Editing a nanobody against a Fretibacterium toxin

The target is the cytotoxic translational repressor of a Fretibacterium toxin-antitoxin stability system: MMWTVTVMPTAEKQLARIPNPDKGRILAAIVALEDGIEGRDVRPLAGGRDYRLRVGKWRVLMDVDDENLAIYINRVGPRGDVYK

The starting binder is a nanobody (VHH): QVQLVESGGGLVQAGGSLKVSCAASGRTDSLVIMAWFRQAPGKEREFVSGIVRQVYPIYADSVKGRFTISRDNTKNTVSLQMDSLKPEDTAVYYCAATSSNTISTRRTSNYDYWGQGTQVTVSS

Co-folded model of the target and the binder:
């Protein structure tokens, strides 16, 4: 079962600023979401269908739409900043 | 607005190596994913390898460890180094690219631009 994964404009800008090798690790985790979120380091956030994916010290905030099998990557950042 | 031209195909013996290259021209700064697909006679195009955001390589399971995708920033070229070639790697290899921010790497429908293909033949 394949999911579409869309990196939203804010997340794209945030990713662009992250140096390798961390950028590569984050992209690997995002691409893996094509197979869905099960078995991954993902937690729901309070109040909706928002989720957080952990990649080392980085956090990926995403909106998971089960009905359409779509994941939207909204923000990428270090643990202390990404929720702002 | 983007044109893709493949090169480097040819005939090689099993166990050998070959490098195929894809030169992109036009509005290439908007490209998000560049990928290689291949098509053997009587089969559908299948994903081989791709590079996401010019940084992250992806490989089909059947080629992992044997194929290496790379990007040459100075020539706007994406190359696929194919080592330990097998007869089942025989196919027309197509370069594909998309400016979509959607990551659906293995689906041909995700790709907006396609090259004409280059033949790779692996003899036993």
């Amino acid at each position: 079962m394949m999911w579409t994964v869309t990196v939203m404009p804010t997340a794209e800008k945030q990713l662009a600023r992250i140096p390798n090798p961390d950028k590569g690790r984050i992209l690997a985790a995002i691409v893996a979401l094509e197979d869905g979120i099960e078995g991954r380091d993902v937690r729901p956030l309070a109040g909706g269908r928002d989720y957080r994916l952990r990649v080392g010290k980085w956090r990926v905030l995403m909106d998971v739409d089960d009905e359409n099998l779509a994941i939207y990557i909204n923000r990428v950042g270090p643990r202390g900043d990404v929720y702002k | 607005q983007v044109q893709l031209v493949e090169s480097g195909g040819g005939l090689v013996q099993a166990g050998g190596s070959l490098k195929v290259s894809c030169a992109a021209s036009g509005r290439t700064d908007s490209l998000v994913i560049m990928a290689w697909f291949r098509q053997a006679p009587g089969k559908e195009r299948e994903f081989v390898s791709g590079i996401v955001r010019q940084v992250y390589p992806i490989y089909a399971d059947s080629v992992k460890g044997r194929f290496t995708i790379s990007r040459d920033n100075t020539k706007n070229t994406v190359s696929l180094q194919m080592d330990s070639l097998k007869p089942e790697d025989t196919a027309v290899y197509y370069c594909a690219a998309t400016s979509s921010n959607t990551i659906s790497t293995r689906r041909t429908s995700n790709y907006d631009y396609w090259g004409q293909g280059t033949q790779v033949t692996v003899s036993s």

The nanobody's CDR2 rests on a target helix bearing Leu27, Ala28 and Val31, and reaches Glu12. Its CDR3 pairs with the backbone of a target strand at Val5 and Val7, and hydrogen-bonds to Glu34. Numbering runs sequentially along each chain, without an antibody scheme.

All structures and effects here are computed, and binding has not been measured. Each variant is compared with the parent sequence, the best design up to that point.

What does I103F do? Binder Ile103, in CDR3, makes a backbone hydrogen bond with target Val5 and lies against Val31 and Glu34.

Prediction: The edit is expected to enhance affinity and is carried forward. Phe103 keeps the backbone bond and settles among target Val5, Val7, Ile30 and Val31, while binder Asn101 gains a hydrogen bond to Glu12. The ring probably fills the hydrophobic space between strand and helix more completely.

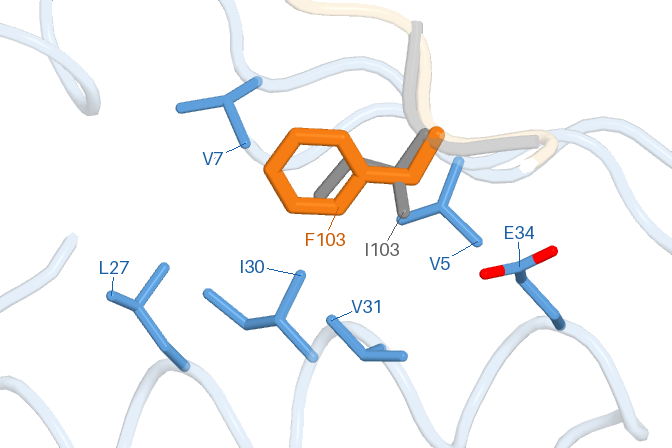
I103F is shown with the old side chain gray, the new one orange, and target residues including Val5, Val7, Ile30 and Val31 blue. The close-ups each come from a single predicted structure, whose polar contacts are dashed; the text follows the consensus of the predictions, so the two can differ.

How do Y56F and N101I fare together? Binder Tyr56 covers target Leu27, Ala28 and Val31, and binder Asn101 bonds to Glu12 and the Val7 backbone.

Prediction: The calculation disfavors the pair. Phe56 loses Leu27, while Ile101 keeps the backbone bond and meets target Thr6 but cannot hydrogen-bond to Glu12. Either loss could matter, despite a new salt bridge from binder Arg106 to target Asp35.

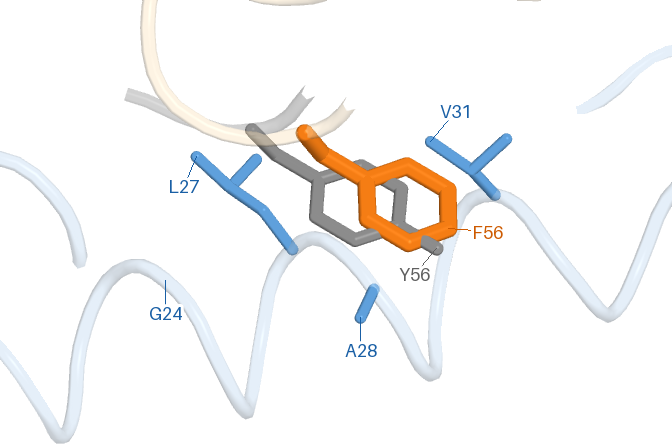
Y56F is shown beside target Gly24, Leu27, Ala28 and Val31.

What happens when Y56G removes the binder side chain covering target Leu27, Ala28 and Val31?

Prediction: Predicted binding is weaker. Gly56 only grazes Leu27. Binder Val55 gains hydrophobic contacts, but hydrogen bonds to target Glu12 and Thr6 disappear. The helix face seems to need a side chain here.

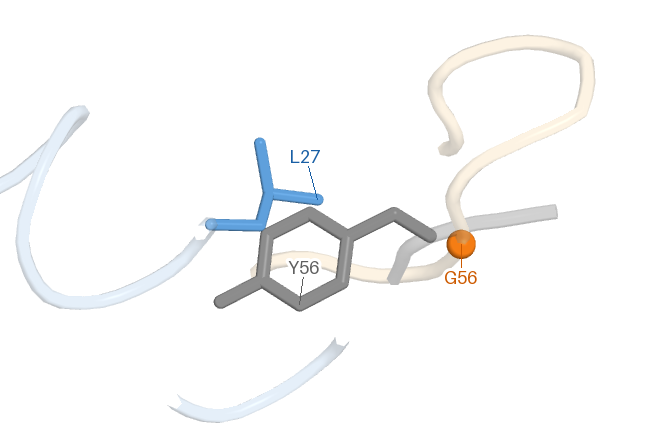
Y56G is shown near target Leu27, with the old binder laid onto the new pose.

And Y56F alone, which takes only the hydroxyl from the ring over those same helix residues?

Prediction: This is a predicted loss. Phe56 still touches Leu27, Ala28 and Val31, so the contacts do not explain the result.

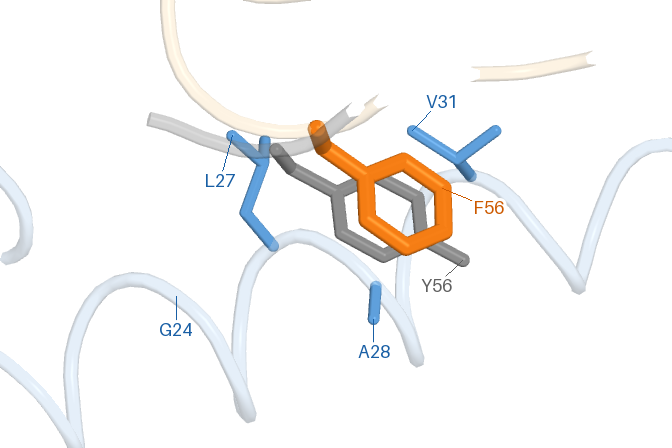
Y56F appears with target Gly24, Leu27, Ala28 and Val31.

What follows from R53T? Binder Arg53, in CDR2, forms a salt bridge with target Glu12 and leans on Leu27.

Prediction: The edit is predicted to destabilize the complex. Thr53 retains Leu27 but loses Glu12, which a short side chain probably cannot reach. Nearby, binder Val52 picks up Leu27 as Tyr56 leaves it, and binder Ile58 loses its hold on Val31.

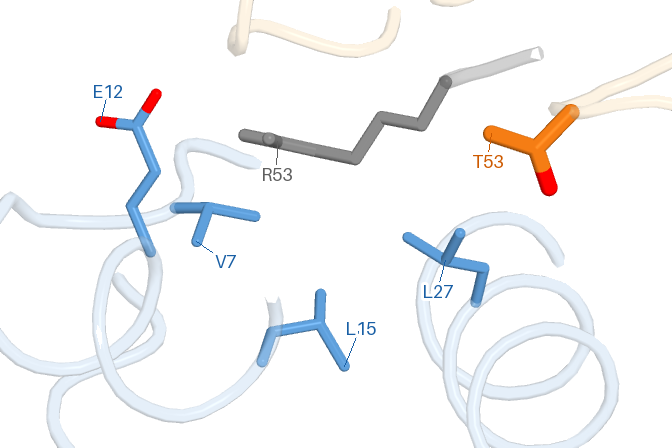
R53T is drawn with target Val7, Glu12, Leu15 and Leu27.

What about V55A with F103W? Binder Val55 skims target Asn20, Lys23, Gly24 and Leu27, while Phe103 sits among Val5, Val7, Ile30 and Val31.

Prediction: The pair is expected to reduce affinity. Ala55 makes no lasting contact. Trp103 keeps the backbone bond but trades side-chain contact with Val5 and Val31 for Leu27, and binder Arg53 and Tyr56 lose some helix contact. Tryptophan may be too bulky, though the edits cannot be separated.

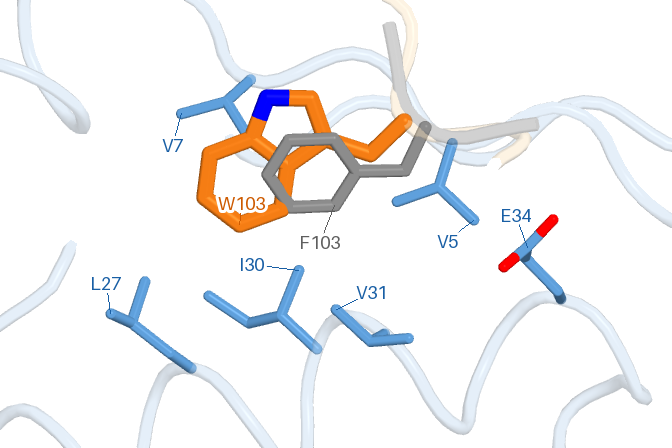
F103W is shown among target Val5, Val7, Leu27, Ile30, Val31 and Glu34.

How does S104G fare? Binder Ser104, in CDR3, only brushes target Thr4 and Glu34.

Prediction: The variant is disfavored by the calculation. Gly104 keeps just a faint contact with Glu34. So small a change explains little, but glycine's flexibility may loosen the loop beside the paired strand.

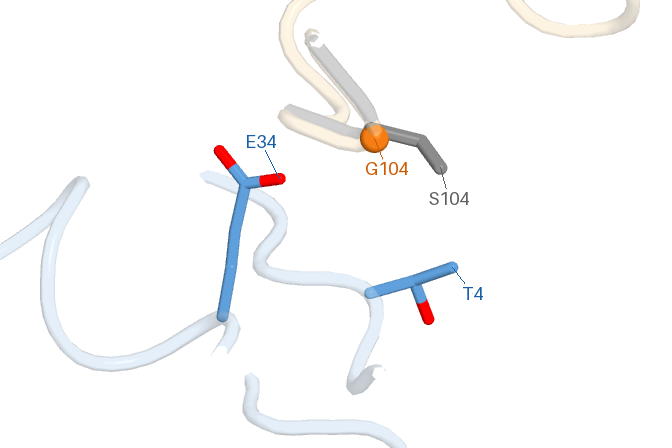
S104G appears beside target Thr4 and Glu34.

What does R53Y do to the binder position that holds target Glu12 by a salt bridge and touches Leu27?

Prediction: The result is a predicted gain, and R53Y joins the parent sequence. Tyr53 hydrogen-bonds to Glu12 and lies against both it and Leu27. Binder Asn101 switches a hydrogen bond from Glu12 to the Val7 backbone. A ring with a polar tip plausibly suits this partly oily, partly charged spot.

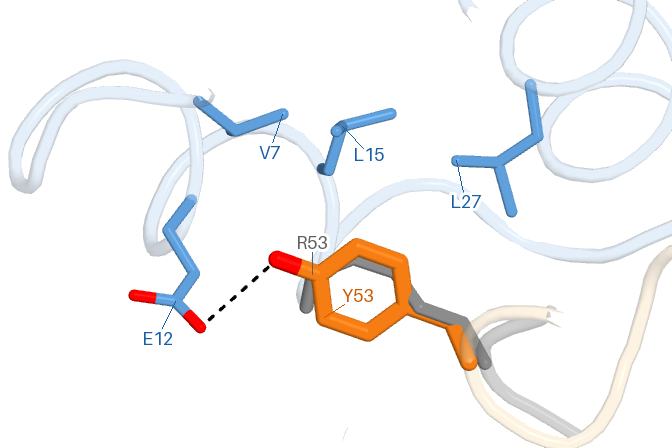
R53Y is drawn with target Val7, Glu12, Leu15 and Leu27.

What happens with Y56L, which replaces the binder ring over target Leu27, Ala28 and Val31 with a branched side chain?

Prediction: Predicted binding is stronger, and the edit is kept. Leu56 touches the same residues, while binder Ile58 eases away from Val31. Given the predicted losses with phenylalanine and glycine, leucine's shape may fit the helix better, although those were tried before R53Y and the contacts alone do not explain the gain.

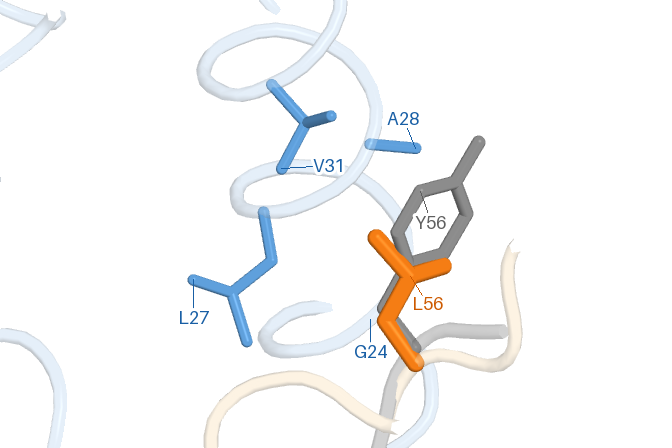
Y56L is shown beside target Gly24, Leu27, Ala28 and Val31.

How do V52F and S104Y act together? Binder Val52 rests on target Val31, and Ser104 lightly meets Thr4 and Glu34.

Prediction: The predicted loss is large. Phe52 still touches Val31 and Tyr104 lies against Thr4, but binder Tyr53 loses Glu12. Added bulk at either position may shift the loops out of their fit.

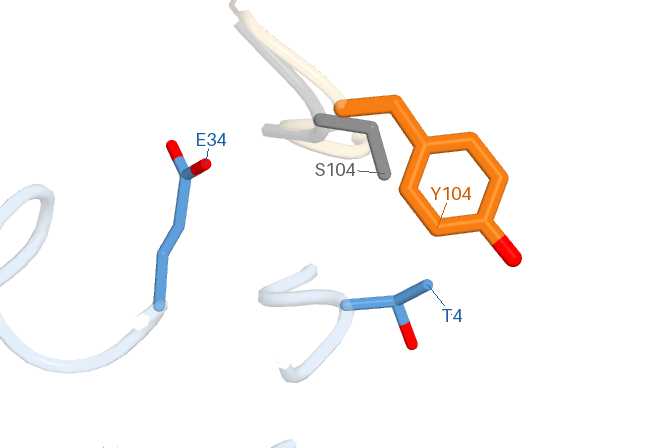
S104Y appears with target Thr4 and Glu34.

What about S104D with R107Y? In CDR3, Ser104 skims target Thr4 and Glu34, and Arg107 grazes target Met2.

Prediction: The pair is expected to reduce affinity sharply. Asp104 puts a negative charge close to Glu34, and Tyr107 finds no stable partner. Repulsion is a likely cause, though removing the arginine may contribute.

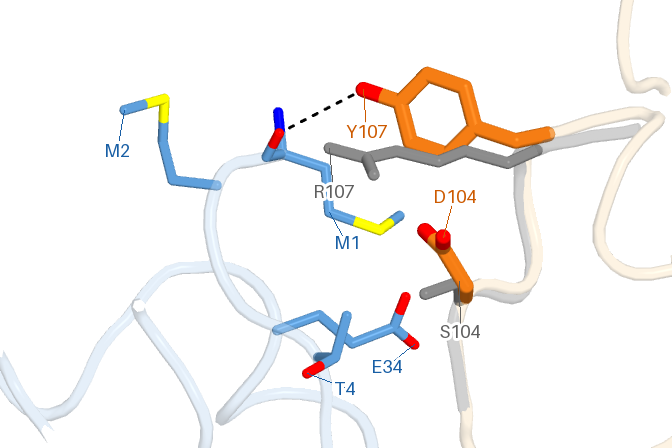
S104D and R107Y are shown with target Met1, Met2, Thr4 and Glu34.

What comes of V52H with R107K? Binder Val52 sits against target Val31, while Arg107 only just reaches Met2.

Prediction: The calculation strongly disfavors this variant. Lys107 contacts Met2 and hydrogen-bonds to Thr4, but His52 has no persistent contact. Binder Tyr53 loses its bond to Glu12, and binder Thr105 no longer presses against Glu34. Both variants that enlarge position 52 fare poorly, hinting at limited room, but neither isolates it.

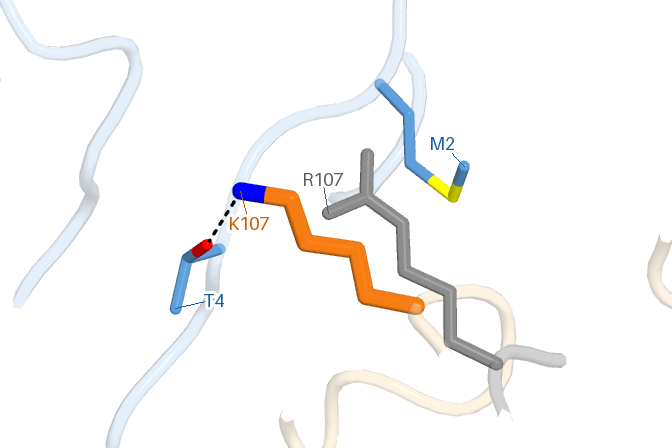
R107K is drawn beside target Met2 and Thr4.

What does I58L do? Binder Ile58, in CDR2, now makes only glancing contact with target Val31.

Prediction: Predicted binding is essentially unchanged, and the parent sequence stays. Leu58 meets Val31 more fully, which apparently adds little where other binder residues already cover it.

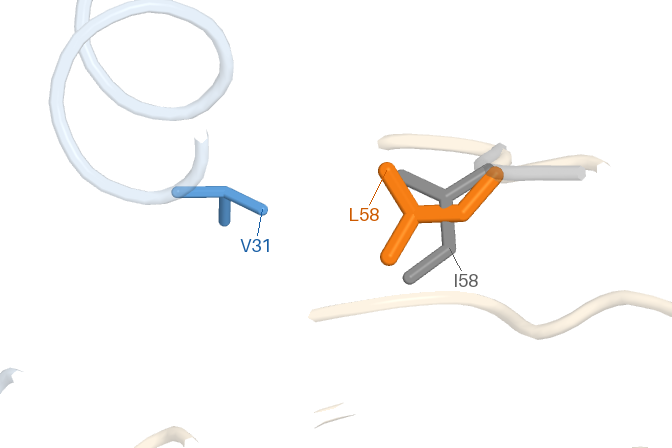
I58L is shown next to target Val31.

How do Y53H and R107S fare? Binder Tyr53 bonds to target Glu12 and touches Leu27, and Arg107 brushes Met2.

Prediction: The calculation finds little difference, and neither edit is kept. His53 retains Leu27 without Glu12, Ser107 has no regular contact, and binder Phe103 gains Leu27. The Glu12 bond thus seems dispensable here. A ring at 53 may be what counts, unless the other changes compensate.

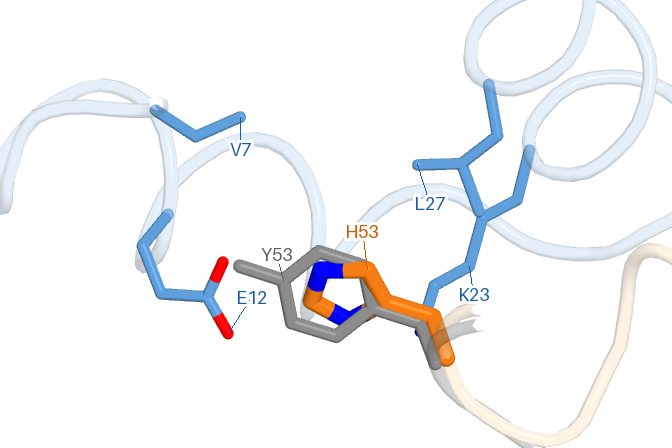
Y53H appears with target Val7, Glu12, Lys23 and Leu27.

What follows from N101T with S104R? Binder Asn101 hydrogen-bonds to the target's Val7 backbone, and Ser104 lightly touches Thr4 and Glu34.

Prediction: The pair is predicted to stabilize the complex, and both edits enter the parent sequence. Thr101 keeps those bonds and adds close contact with Val7, while Arg104 lies against Thr4. Threonine suits strand geometry, and a positive charge may suit nearby Glu34, though no salt bridge appears. Either edit could supply the gain.

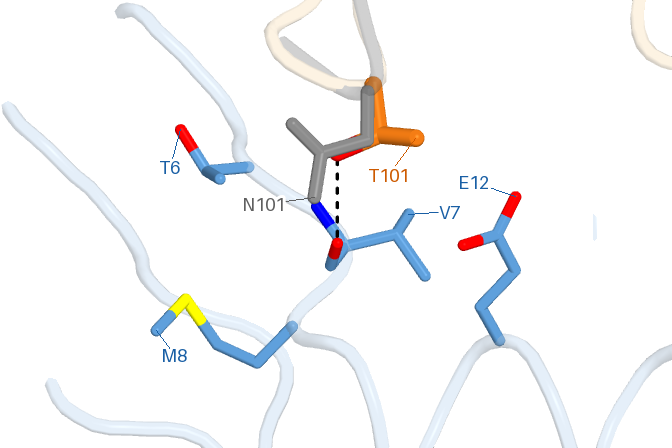
N101T is drawn with target Thr6, Val7, Met8 and Glu12.

What does F103S do? Binder Phe103 bonds to the target's Val5 backbone and nestles among Val7, Ile30 and Val31.

Prediction: Predicted binding is much weaker. Ser103 keeps the backbone bond and adds a hydrogen bond to Glu34, but the hydrophobic contacts vanish, as does binder Tyr53's bond to Glu12. A polar contact apparently cannot make up for leaving this space empty.

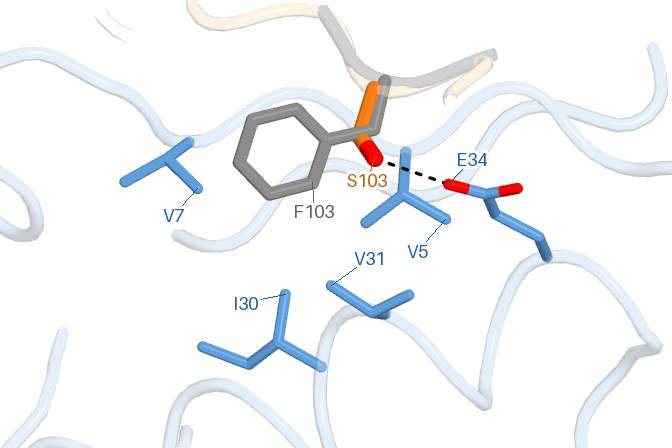
F103S is shown among target Val5, Val7, Ile30, Val31 and Glu34.

The best design carries R53Y, Y56L, N101T, I103F and S104R, a large predicted gain over the start with a confidently modelled interface: QVQLVESGGGLVQAGGSLKVSCAASGRTDSLVIMAWFRQAPGKEREFVSGIVYQVLPIYADSVKGRFTISRDNTKNTVSLQMDSLKPEDTAVYYCAATSSTTFRTRRTSNYDYWGQGTQVTVSS

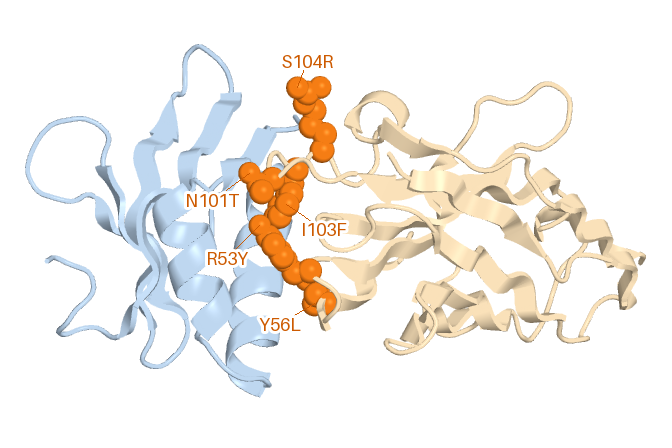
The whole final complex shows the target in pale blue and the binder in pale orange, with side chains that differ from the start as orange spheres.

Against this target, the predictions favor a CDR3 that pairs with the backbone of Val5 and Val7 and places phenylalanine at 103 between strand and helix. Around it, binder Thr102 and Thr105 hydrogen-bond to target Thr6 and Glu34, and Thr101 and Arg104 are favored as a pair. In CDR2, they favor compact valine at 52 and leucine at 56 on the hydrophobic helix face, with a polar ring such as tyrosine at 53, beside target Glu12 and Leu27.

The predictions disfavor serine at binder position 103, threonine at 53, phenylalanine at 56, and glycine at 56 or 104. Less certainly, because these edits come in pairs, they argue against larger residues at 52, tryptophan at 103, and tyrosine or a negative charge at 104, next to target Glu34.